# Reshaping an antibody Fv against Immunity protein 7

The target is Immunity protein 7 of a polymorphic toxin system from Oryzihumus leptocrescens.

Target sequence: MPAGGHPDPTAYRAVEGRLRAATDRGAVLDDPSDTELLGLLEDIDAGEGSCLIVERLDDRSGQTYVQVLRTEADPGWEVEHRAGSPERHFHTVVGDIESAHHLVAGWALDRPDWLGSVPWTRVEFNP

Starting binder, with heavy and light chains each numbered sequentially: VH: EVKLVESGPELKKPGETVKISCKASGFYFGITYINWVKQAPGKGLKWMGWINADTGVTTYADDFKGRFAFSLETSASTAYLQINNLKNEDTATYFCARALQIQSALDYWGQGTTLTVSS VL: DIVMTQAPATLSVTPGDRVSLSCRASQSVGNALYWYQQKSHESPRLLLKYISLLQSGIPSRFSGSGSGSDFTLTINSVEPEDVGMYYCQNVSTTTMTFGGGTKLEIK

Predicted complex (target, then binder):
């Protein structure tokens, strides 16, 4: 079931398909909130794993997701998103958890400004 | 700590079967693709394919279609490589390695299992 | 399948040297190329993603360049611990082929 609720009387918030967030330490959250996504990234920043993947489950191919990887390098966060197929795979690196969270939460909650907030590089996968 | 621990060395004769295990710990097994990589003595790395640790779907490189099978025991966070009808040319070290997605980098590797096939 | 050719097969250098290892693809792989290091008797270790993205724990003396079908791994000032094999990997296709490797050794 999609999450219910409309945030205000003037907005029609589209109910996105079901989401699943998973970390490499085994945390799994369905339909994560903004705050829950931040919490997962904070756990990773504190050394509890290194990777968060959020996928849209209505895409049964598994090809619609955002992935965040914490690295020790500076800058320290790799963010990748795939928009339905390998040909639409994009990568960026950001320097802080706030930027990583902005991208992940923006993608997950379908916000208008995450995509344009950083320079994305298309990864040239040729299936 | 992310770890992939492979089973110990194998000594086999031609025509036999071997099953090499790769036990994952320190990460959620189902988030990953387990790749297998062959390295013959004194030779380079040869990608064999992968298995999706969630679904069990496999892909094999052309040279490894037939006698080679990937499988899972998900309750044990373990991937397997089985090689049937062993040949002398199968003598190699076999690595398992983790990728987070199809075509992603192999970011963590097992220690390798040395297989010797000789008469 | 895309053939990845690495040259030279063996490179003997003095500590402190700047060295370049070549990786060439039989057809374009775009930016979908990874580099690995394998020290003697060890498992491979990921060095670089997407031609040039340095991975955690890898010294900054390692860098990658190139595009399309011609790629270079550069070690700006070789250290004794850099001895080993270096492999490129094409990941632009679902058949993900490694190059034949370059052995780096110290004179």
């Amino acid at each position: 079931m999609p999450a219910g609720g409309h945030p205000d009387p003037t907005a029609y918030r589209a109910v996105e398909g079901r989401l699943r967030a998973a970390t490499d330490r085994g945390a799994v959250l369905d339909d994560p909130s903004d705050t829950e996504l931040l919490g997962l990234l904070e756990d990773i920043d504190a050394g509890e794993g290194s990777c968060l993947i959020v996928e849209r489950l209505d895409d049964r191919s598994g090809q619609t997701y955002v992935q965040v990887l914490r690295t020790e390098a500076d800058p320290g966060w790799e963010v990748e998103h795939r928009a339905g197929s390998p040909e639409r795979h994009f990568h960026t690196v950001v320097g802080d958890i706030e930027s990583a969270h902005h991208l992940v939460a923006g993608w997950a909650l379908d916000r208008p400004d995450w995509l344009g907030s950083v320079p994305w590089t298309r990864v040239e996968f040729n299936p | 700590e992310v770890k992939l621990v492979e089973s110990g060395p194998e000594l086999k004769k031609p025509g036999e079967t071997v099953k090499i295990s790769c036990k994952a710990s320190g990460f959620y097994f189902g988030i990953t693709y387990i790749n297998w990589v062959k390295q013959a003595p004194g030779k380079g790395l040869k990608w064999m394919g992968w298995i999706n640790a969630d679904t069990g779907v496999t892909t094999y490189a052309d040279d490894f279609k037939g006698r080679f099978a990937f499988s899972l025991e998900t309750s044990a966070s373990t991937a397997y490589l089985q090689i049937n009808n062993l040949k002398n040319e199968d003598t190699a070290t076999y690595f398992c390695a983790r990728a987070l997605q199809i075509q992603s980098a192999l970011d963590y590797w097992g220690q390798g299992t040395t297989l010797t096939v000789s008469s | 399948d895309i053939v990845m050719t690495q040259a030279p097969a063996t490179l003997s250098v003095t500590p402190g040297d700047r060295v370049s290892l070549s990786c060439r693809a039989s057809q374009s792989v775009g930016n979908a190329l990874y580099w690995y290091q394998q020290k003697s008797h060890e498992s491979p270790r990921l060095l670089l993603k997407y031609i040039s993205l340095l991975q955690s724990g890898i010294p900054s003396r390692f860098s990658g360049s190139g595009s399309g079908s011609d790629f270079t791994l550069t070690i700006n000032s070789v250290e004794p611990e850099d001895v080993g094999m270096y492999y490129c990997q094409n990941v632009s296709t679902t058949t993900m082929t490694f190059g034949g490797g370059t052995k780096l050794e110290i004179k």

Every structure and binding outcome here is a computed prediction, not a measurement.

## 1. Heavy Q101G and light N31S

Heavy Gln101 rests against target Tyr65, and light Asn31 hydrogen-bonds to the target backbone at Arg122 and Glu124. Does shortening both make the binder stick better?

No, predicted binding stays roughly where it was, so we keep the starting design. Gly101 loses its contact, but Ser31 still holds Glu124, and new hydrogen bonds, including one from heavy Gln103 to target Arg82, may compensate.

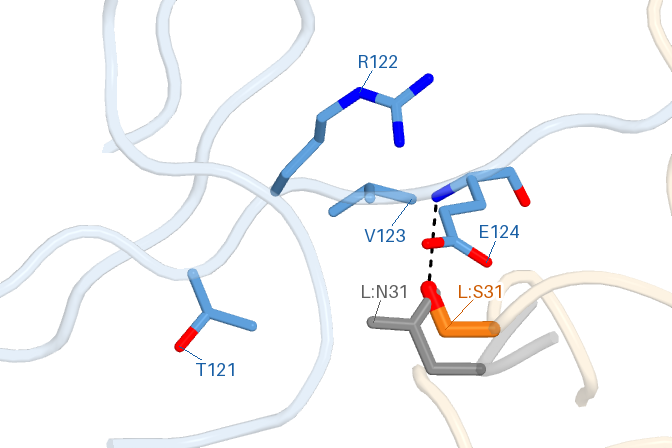
Light N31S is shown with the old side chain gray, the new one orange, and target residues Thr121 through Glu124 blue. These views use one predicted model apiece and draw its polar contacts as dashes; a bond that most other predictions lack is treated as absent in the text.

## 2. Heavy L100H and light Y50Q

Heavy Leu100 touches target Cys51, while light Tyr50 hydrogen-bonds to target Glu80 and lies against His91 and Val123. Would these polar replacements help or hurt?

Hurt, and badly, in the prediction. No reliable bound arrangement emerges. Lost nonpolar packing is a plausible cause, though neither substitution can be singled out.

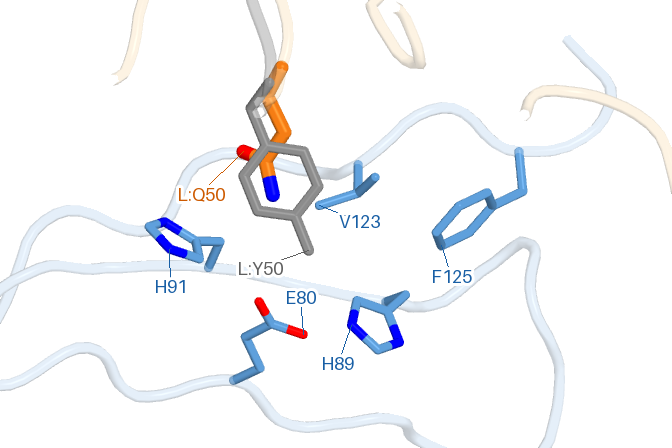
Light Y50Q appears with target Glu80, His91 and Val123.

## 3. Heavy L100I and light Y50W

True or false: isoleucine facing target Cys51 and tryptophan facing target Glu80, His91 and Val123 strengthen binding.

False; modelled binding gets weaker. Heavy Ile100 adds a contact with target Ile53. Light Trp50 keeps the packing but loses the hydrogen bond to Glu80, suggesting that the tyrosine hydroxyl matters, although both substitutions could contribute.

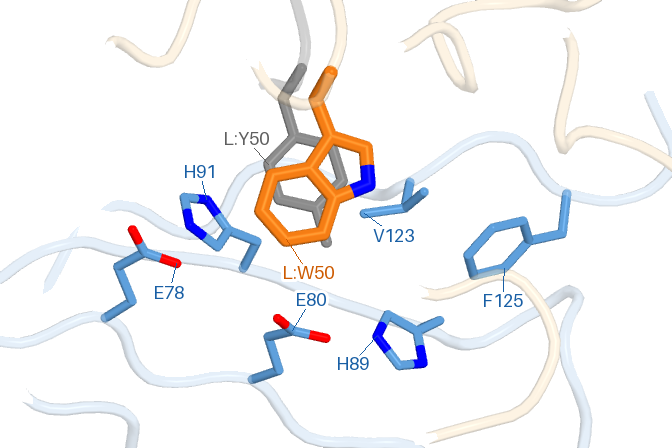
Light Y50W is drawn with target Glu80, His91 and Val123.

## 4. Light L53P/S92L

Light Leu53 lies against target Glu78 and Val93, and light Ser92 pairs backbones with target Asn126. What do proline and leucine do to the complex?

They are predicted to weaken it greatly, leaving its geometry uncertain. Proline may distort the second light-chain loop, but Leu92 could share the blame.

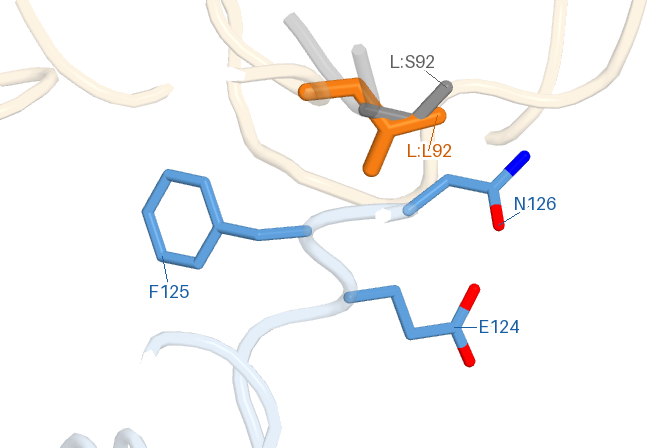
Light S92L appears with target Glu124, Phe125 and Asn126.

## 5. Light G30K/L53D

Light Gly30 only grazes target Glu124, whereas light Leu53 covers target Glu78 and Val93. Once both carry charges, does binding go down?

Yes, predicted binding falls steeply, and the binder cannot be placed with confidence. Asp53 would bring a negative charge beside Glu78 and remove hydrophobic surface, making it the likelier cause.

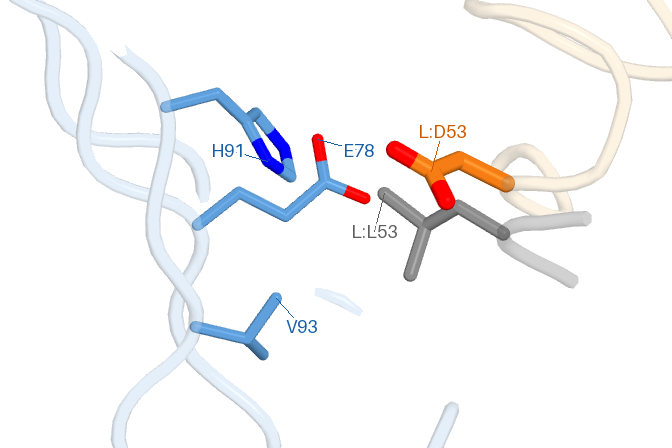
Light L53D is shown with target Glu78, His91 and Val93.

## 6. Heavy R98G and light L53A

Heavy Arg98 just brushes target Asp24. Does removing its side chain, while trimming light Leu53 back from target Glu78 and Val93, improve binding?

No, computed binding is far worse, with no dependable pose. Alanine may be too short to replace leucine, while glycine may loosen the base of the third heavy-chain loop.

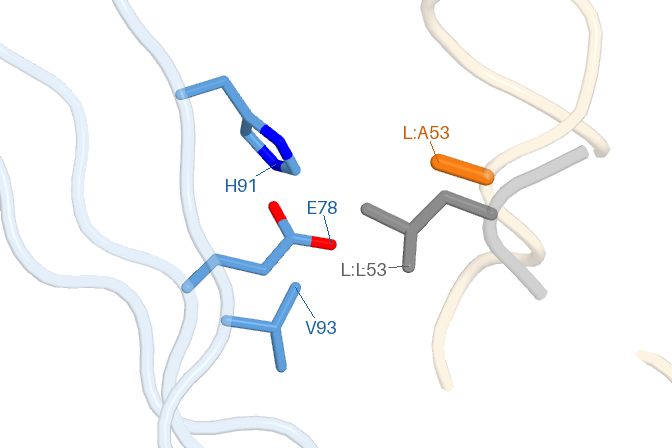
Light L53A appears with target Glu78, His91 and Val93.

## 7. Light A32G/Y50G

Light Ala32 touches target Phe125, and light Tyr50 engages target Glu80, His91 and Val123. Would two glycines help or hurt?

Hurt severely, by prediction. No convincing complex forms, probably because glycine supplies neither packing surface nor a hydroxyl, and makes both loops more flexible.

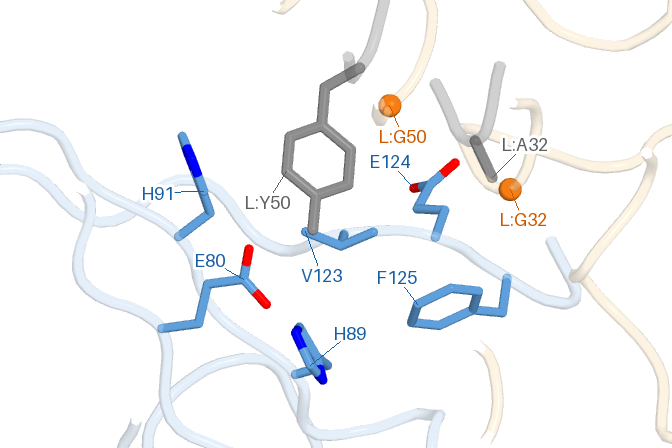
Light A32G/Y50G is drawn with target Glu80, His91, Val123 and Phe125.

## 8. Heavy G26L and light K49G

Heavy Gly26 scarcely meets target Arg25, while light Lys49, in the framework, forms a salt bridge with target Glu78. True or false: these substitutions strengthen binding.

False; predicted binding is much weaker and the pose is unresolved. Losing the charge pair is the simplest explanation, though leucine might also strain the first heavy-chain loop.

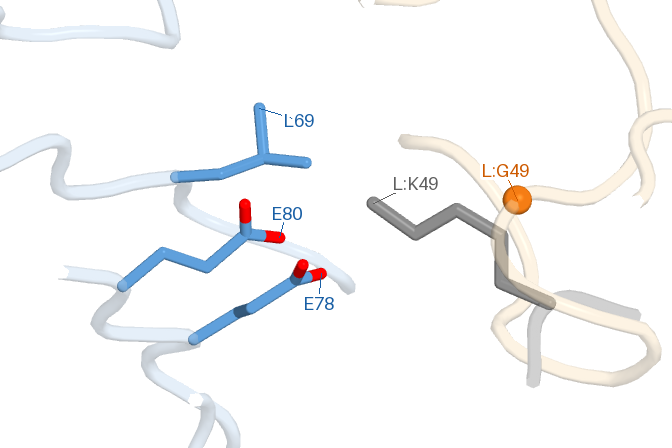
Light K49G appears with target Leu69, Glu78 and Glu80.

## 9. Heavy D54A and light A32V

Heavy Asp54 has no lasting target contact, and light Ala32 sits against target Phe125. What does this pair do to the complex?

It strengthens the modelled complex, and this mutant becomes the best design so far. Val32 reaches target Glu124 as well as Phe125, while Ala54 makes no steady contact. Heavy Gln103 bonds to target Arg82, light Thr93 meets target Pro86, and light Ser92 trades its backbone bond with target Asn126 for packing. Valine may fill the space better, but removing a negative charge could also help against this acidic target.

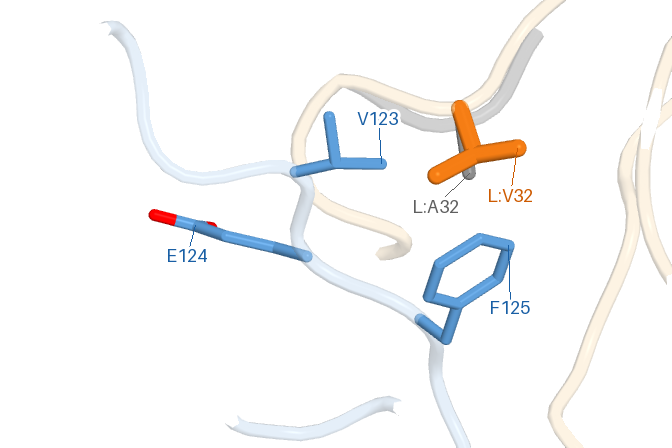
Light A32V is shown with target Val123, Glu124 and Phe125.

## 10. Heavy F27H and light V32Y

Heavy Phe27 now only skims target Asp24, and light Val32 fits against target Glu124 and Phe125. With histidine and tyrosine there, does binding go down?

Yes, predicted binding drops sharply. There is no trustworthy pose to inspect, but tyrosine may overfill a space that suits valine.

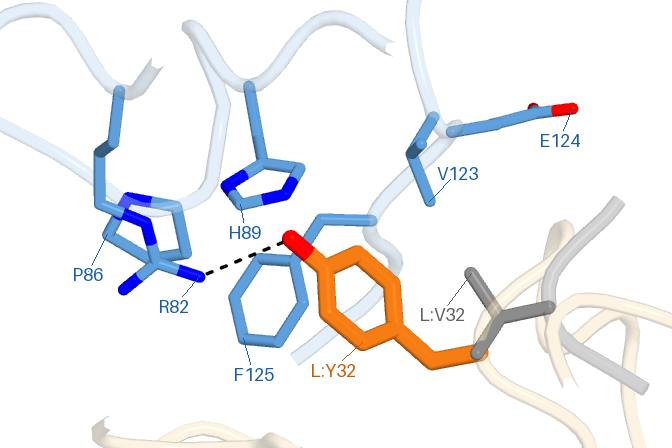
Light V32Y appears with target Val123, Glu124 and Phe125.

## 11. Heavy F27N/Q103V

Heavy Gln103 hydrogen-bonds to target Arg82 and touches target Phe125. Does valine here, with asparagine replacing heavy Phe27 near target Asp24, make the binder stick better?

No, computed binding worsens. Asn27 remains marginal, and Val103 keeps Phe125 but loses Arg82. Light Thr93 also loses a backbone bond to target Asn126. These losses apparently outweigh a new salt bridge between heavy Arg98 and target Asp24.

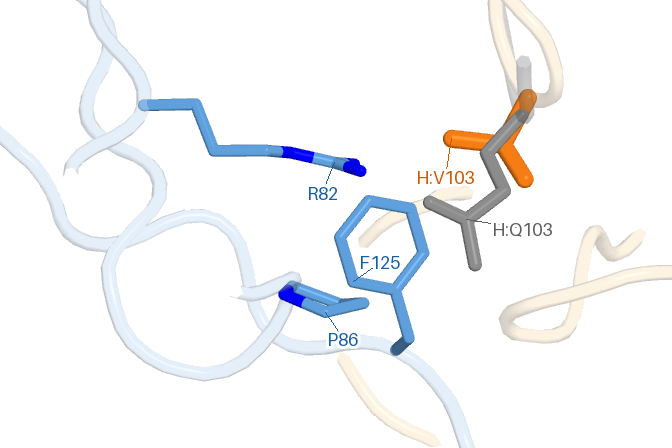
Heavy Q103V is drawn with target Arg82, Pro86 and Phe125.

## 12. Light V91I

Light Val91, in the third loop, presses against target Phe125. Would one extra carbon help or hurt?

Help, according to the prediction, and Ile91 is carried forward. Yet it only grazes Phe125, and heavy Ile31 loses its contact with target Thr23. The contacts do not explain this gain.

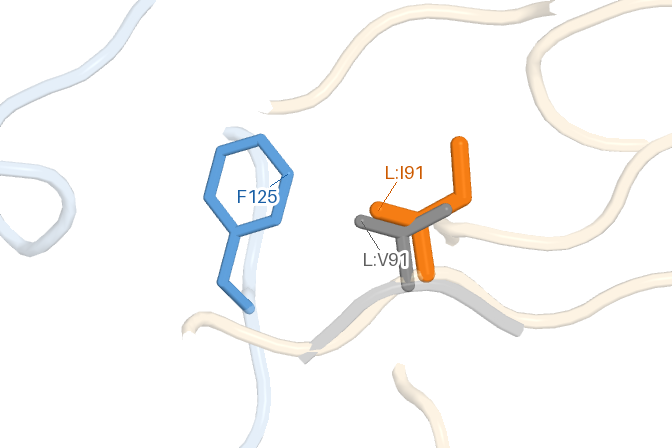
Light V91I appears with target Phe125.

## 13. Light I91W/S92H

Light Ile91 brushes target Phe125, and light Ser92 rests on target Asn126. True or false: two aromatic side chains strengthen binding here.

False; modelled binding weakens. Trp91 does pack against Phe125, but His92 makes only glancing contacts, and light Asn90 and Thr93 lose hydrogen bonds to Asn126. The bulk may push this loop out of line with the target's tail.

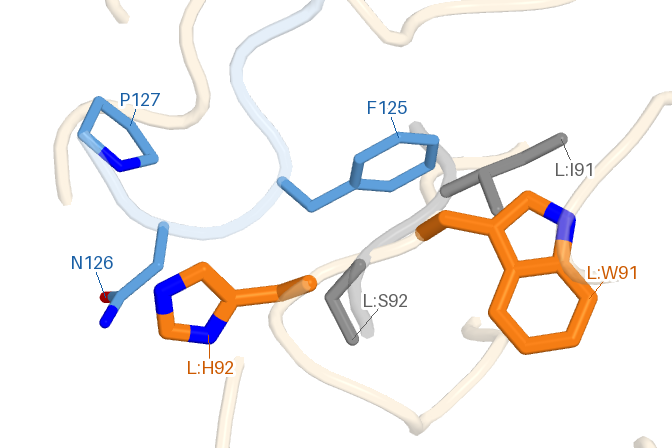
Light I91W/S92H is shown with target Phe125, Asn126 and Pro127.

## 14. Light G30K

Light Gly30 hardly reaches target Glu124. What does lysine alone do to the complex?

Nothing notable to its predicted strength, so glycine stays. Lys30 lies against Glu124 and bonds to target Asn126, while light Asn90 loses its own bond there, perhaps an even trade. This points toward L53D as the problem in mutant 5, although the background has since changed.

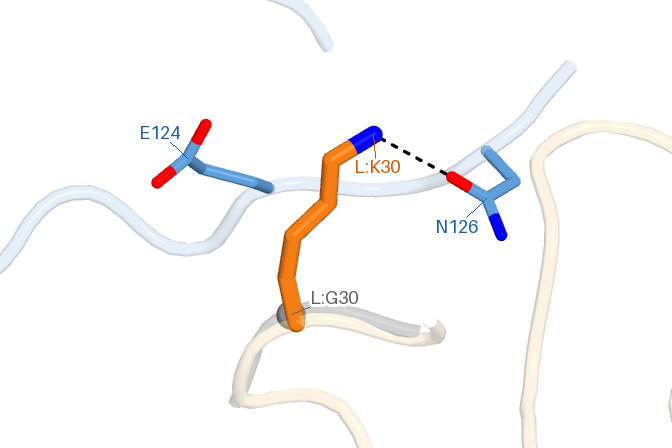
Light G30K appears with target Glu124 and Asn126.

## 15. Light S56H/T93L

Light Ser56 bonds to the backbone of target Glu72. Light Thr93 touches target Pro86 and Pro127 and pairs backbones with Asn126. After both are enlarged, does binding go down?

Yes, predicted binding declines. His56 still bonds to Glu72 and Leu93 packs more widely, but light Asn31 and Asn90 lose hydrogen bonds to target Glu124 and Asn126, respectively. The added packing may not repay those losses.

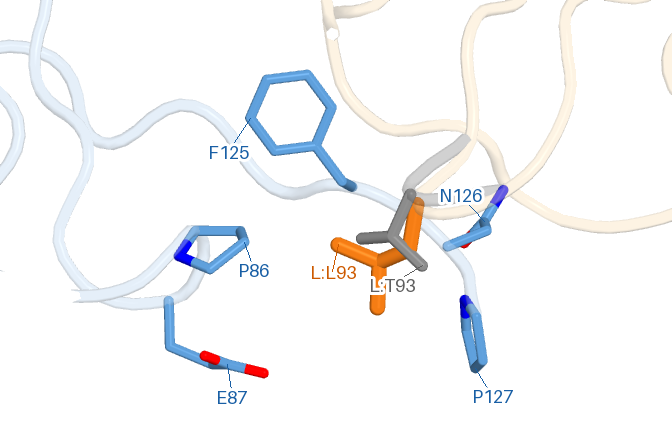
Light T93L is drawn with target Pro86, Phe125, Asn126 and Pro127.

## 16. Heavy G30L/I102R

Heavy Gly30 makes no consistent target contact, and heavy Ile102 just skims target Arg82. Do leucine and arginine make the binder stick better?

Yes, computed binding improves, and both join the best design so far. Arg102 bonds to the backbone of target Ser61 and lies against Gln63, despite the like charge of Arg82 nearby. Light Ile2 and Ser28 also pick up target Asn126. Arginine's reach is a plausible explanation, though Leu30, still without steady contact, could act indirectly.

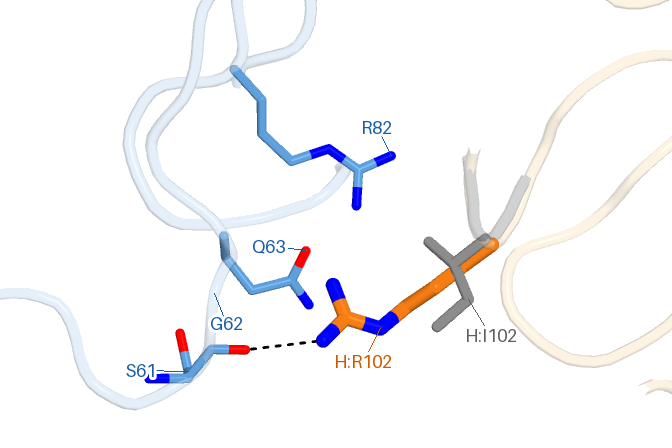
Heavy I102R appears with target Ser61, Gly62, Gln63 and Arg82.

## 17. Light V32I/Y50L

Light Val32 meets target Glu124 and Phe125, while light Tyr50 holds target Glu80, His91 and Val123. Would isoleucine and leucine help or hurt?

Hurt, by a large predicted margin. Ile32 adds Val123, but Leu50 retains only His91, and light Asn31 loses its bonds to the target backbone. Every mutant lacking Tyr50 fares worse, suggesting that its ring and hydroxyl both matter, although it is never changed alone.

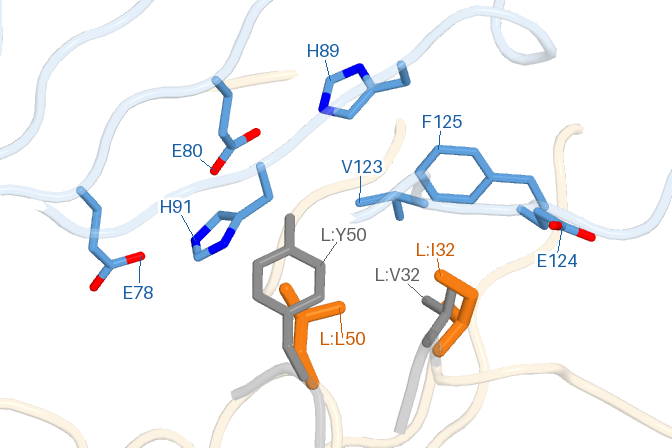
Light V32I/Y50L is shown with target Glu80, His91, Val123 and Phe125.

## What does this target want from a binder?

The best design overall carries heavy G30L/D54A/I102R and light A32V/V91I, and is predicted to bind far better than the start.

Final sequence: VH: EVKLVESGPELKKPGETVKISCKASGFYFLITYINWVKQAPGKGLKWMGWINAATGVTTYADDFKGRFAFSLETSASTAYLQINNLKNEDTATYFCARALQRQSALDYWGQGTTLTVSS VL: DIVMTQAPATLSVTPGDRVSLSCRASQSVGNVLYWYQQKSHESPRLLLKYISLLQSGIPSRFSGSGSGSDFTLTINSVEPEDVGMYYCQNISTTTMTFGGGTKLEIK

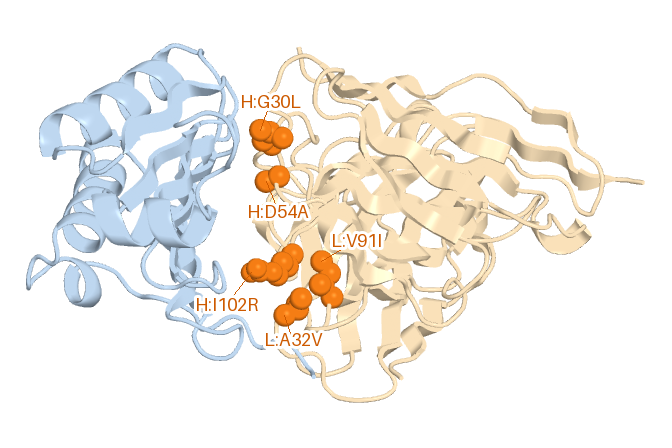
The final complex shows the target in pale blue, the binder in pale orange, and side chains that differ from the start as orange spheres.

Because most substitutions come in pairs, individual preferences are largely inferences. Against the target's strands, the predictions favor a positive light Lys49 for target Glu78, an aromatic ring with a hydroxyl at light Tyr50 for target Glu80 and His91, and a hydrophobic light Leu53 over target Val93.

Along the target's tail, from Arg122 to Pro127, they favor modest branched side chains at light Val32 and Ile91, with light Asn31 and Thr93 hydrogen-bonding to the backbone. In the heavy chain, they favor keeping Leu100 against target Cys51, with long polar residues nearby: Arg102 reaching target Ser61 and Gln103 reaching target Arg82.

They disfavor bulky rings at light positions 32, 91 and 92, stripping the side chain from light 49 or 50, and proline, aspartate or alanine at light 53. Extra packing that comes with lost hydrogen bonds is often a poor trade in these models.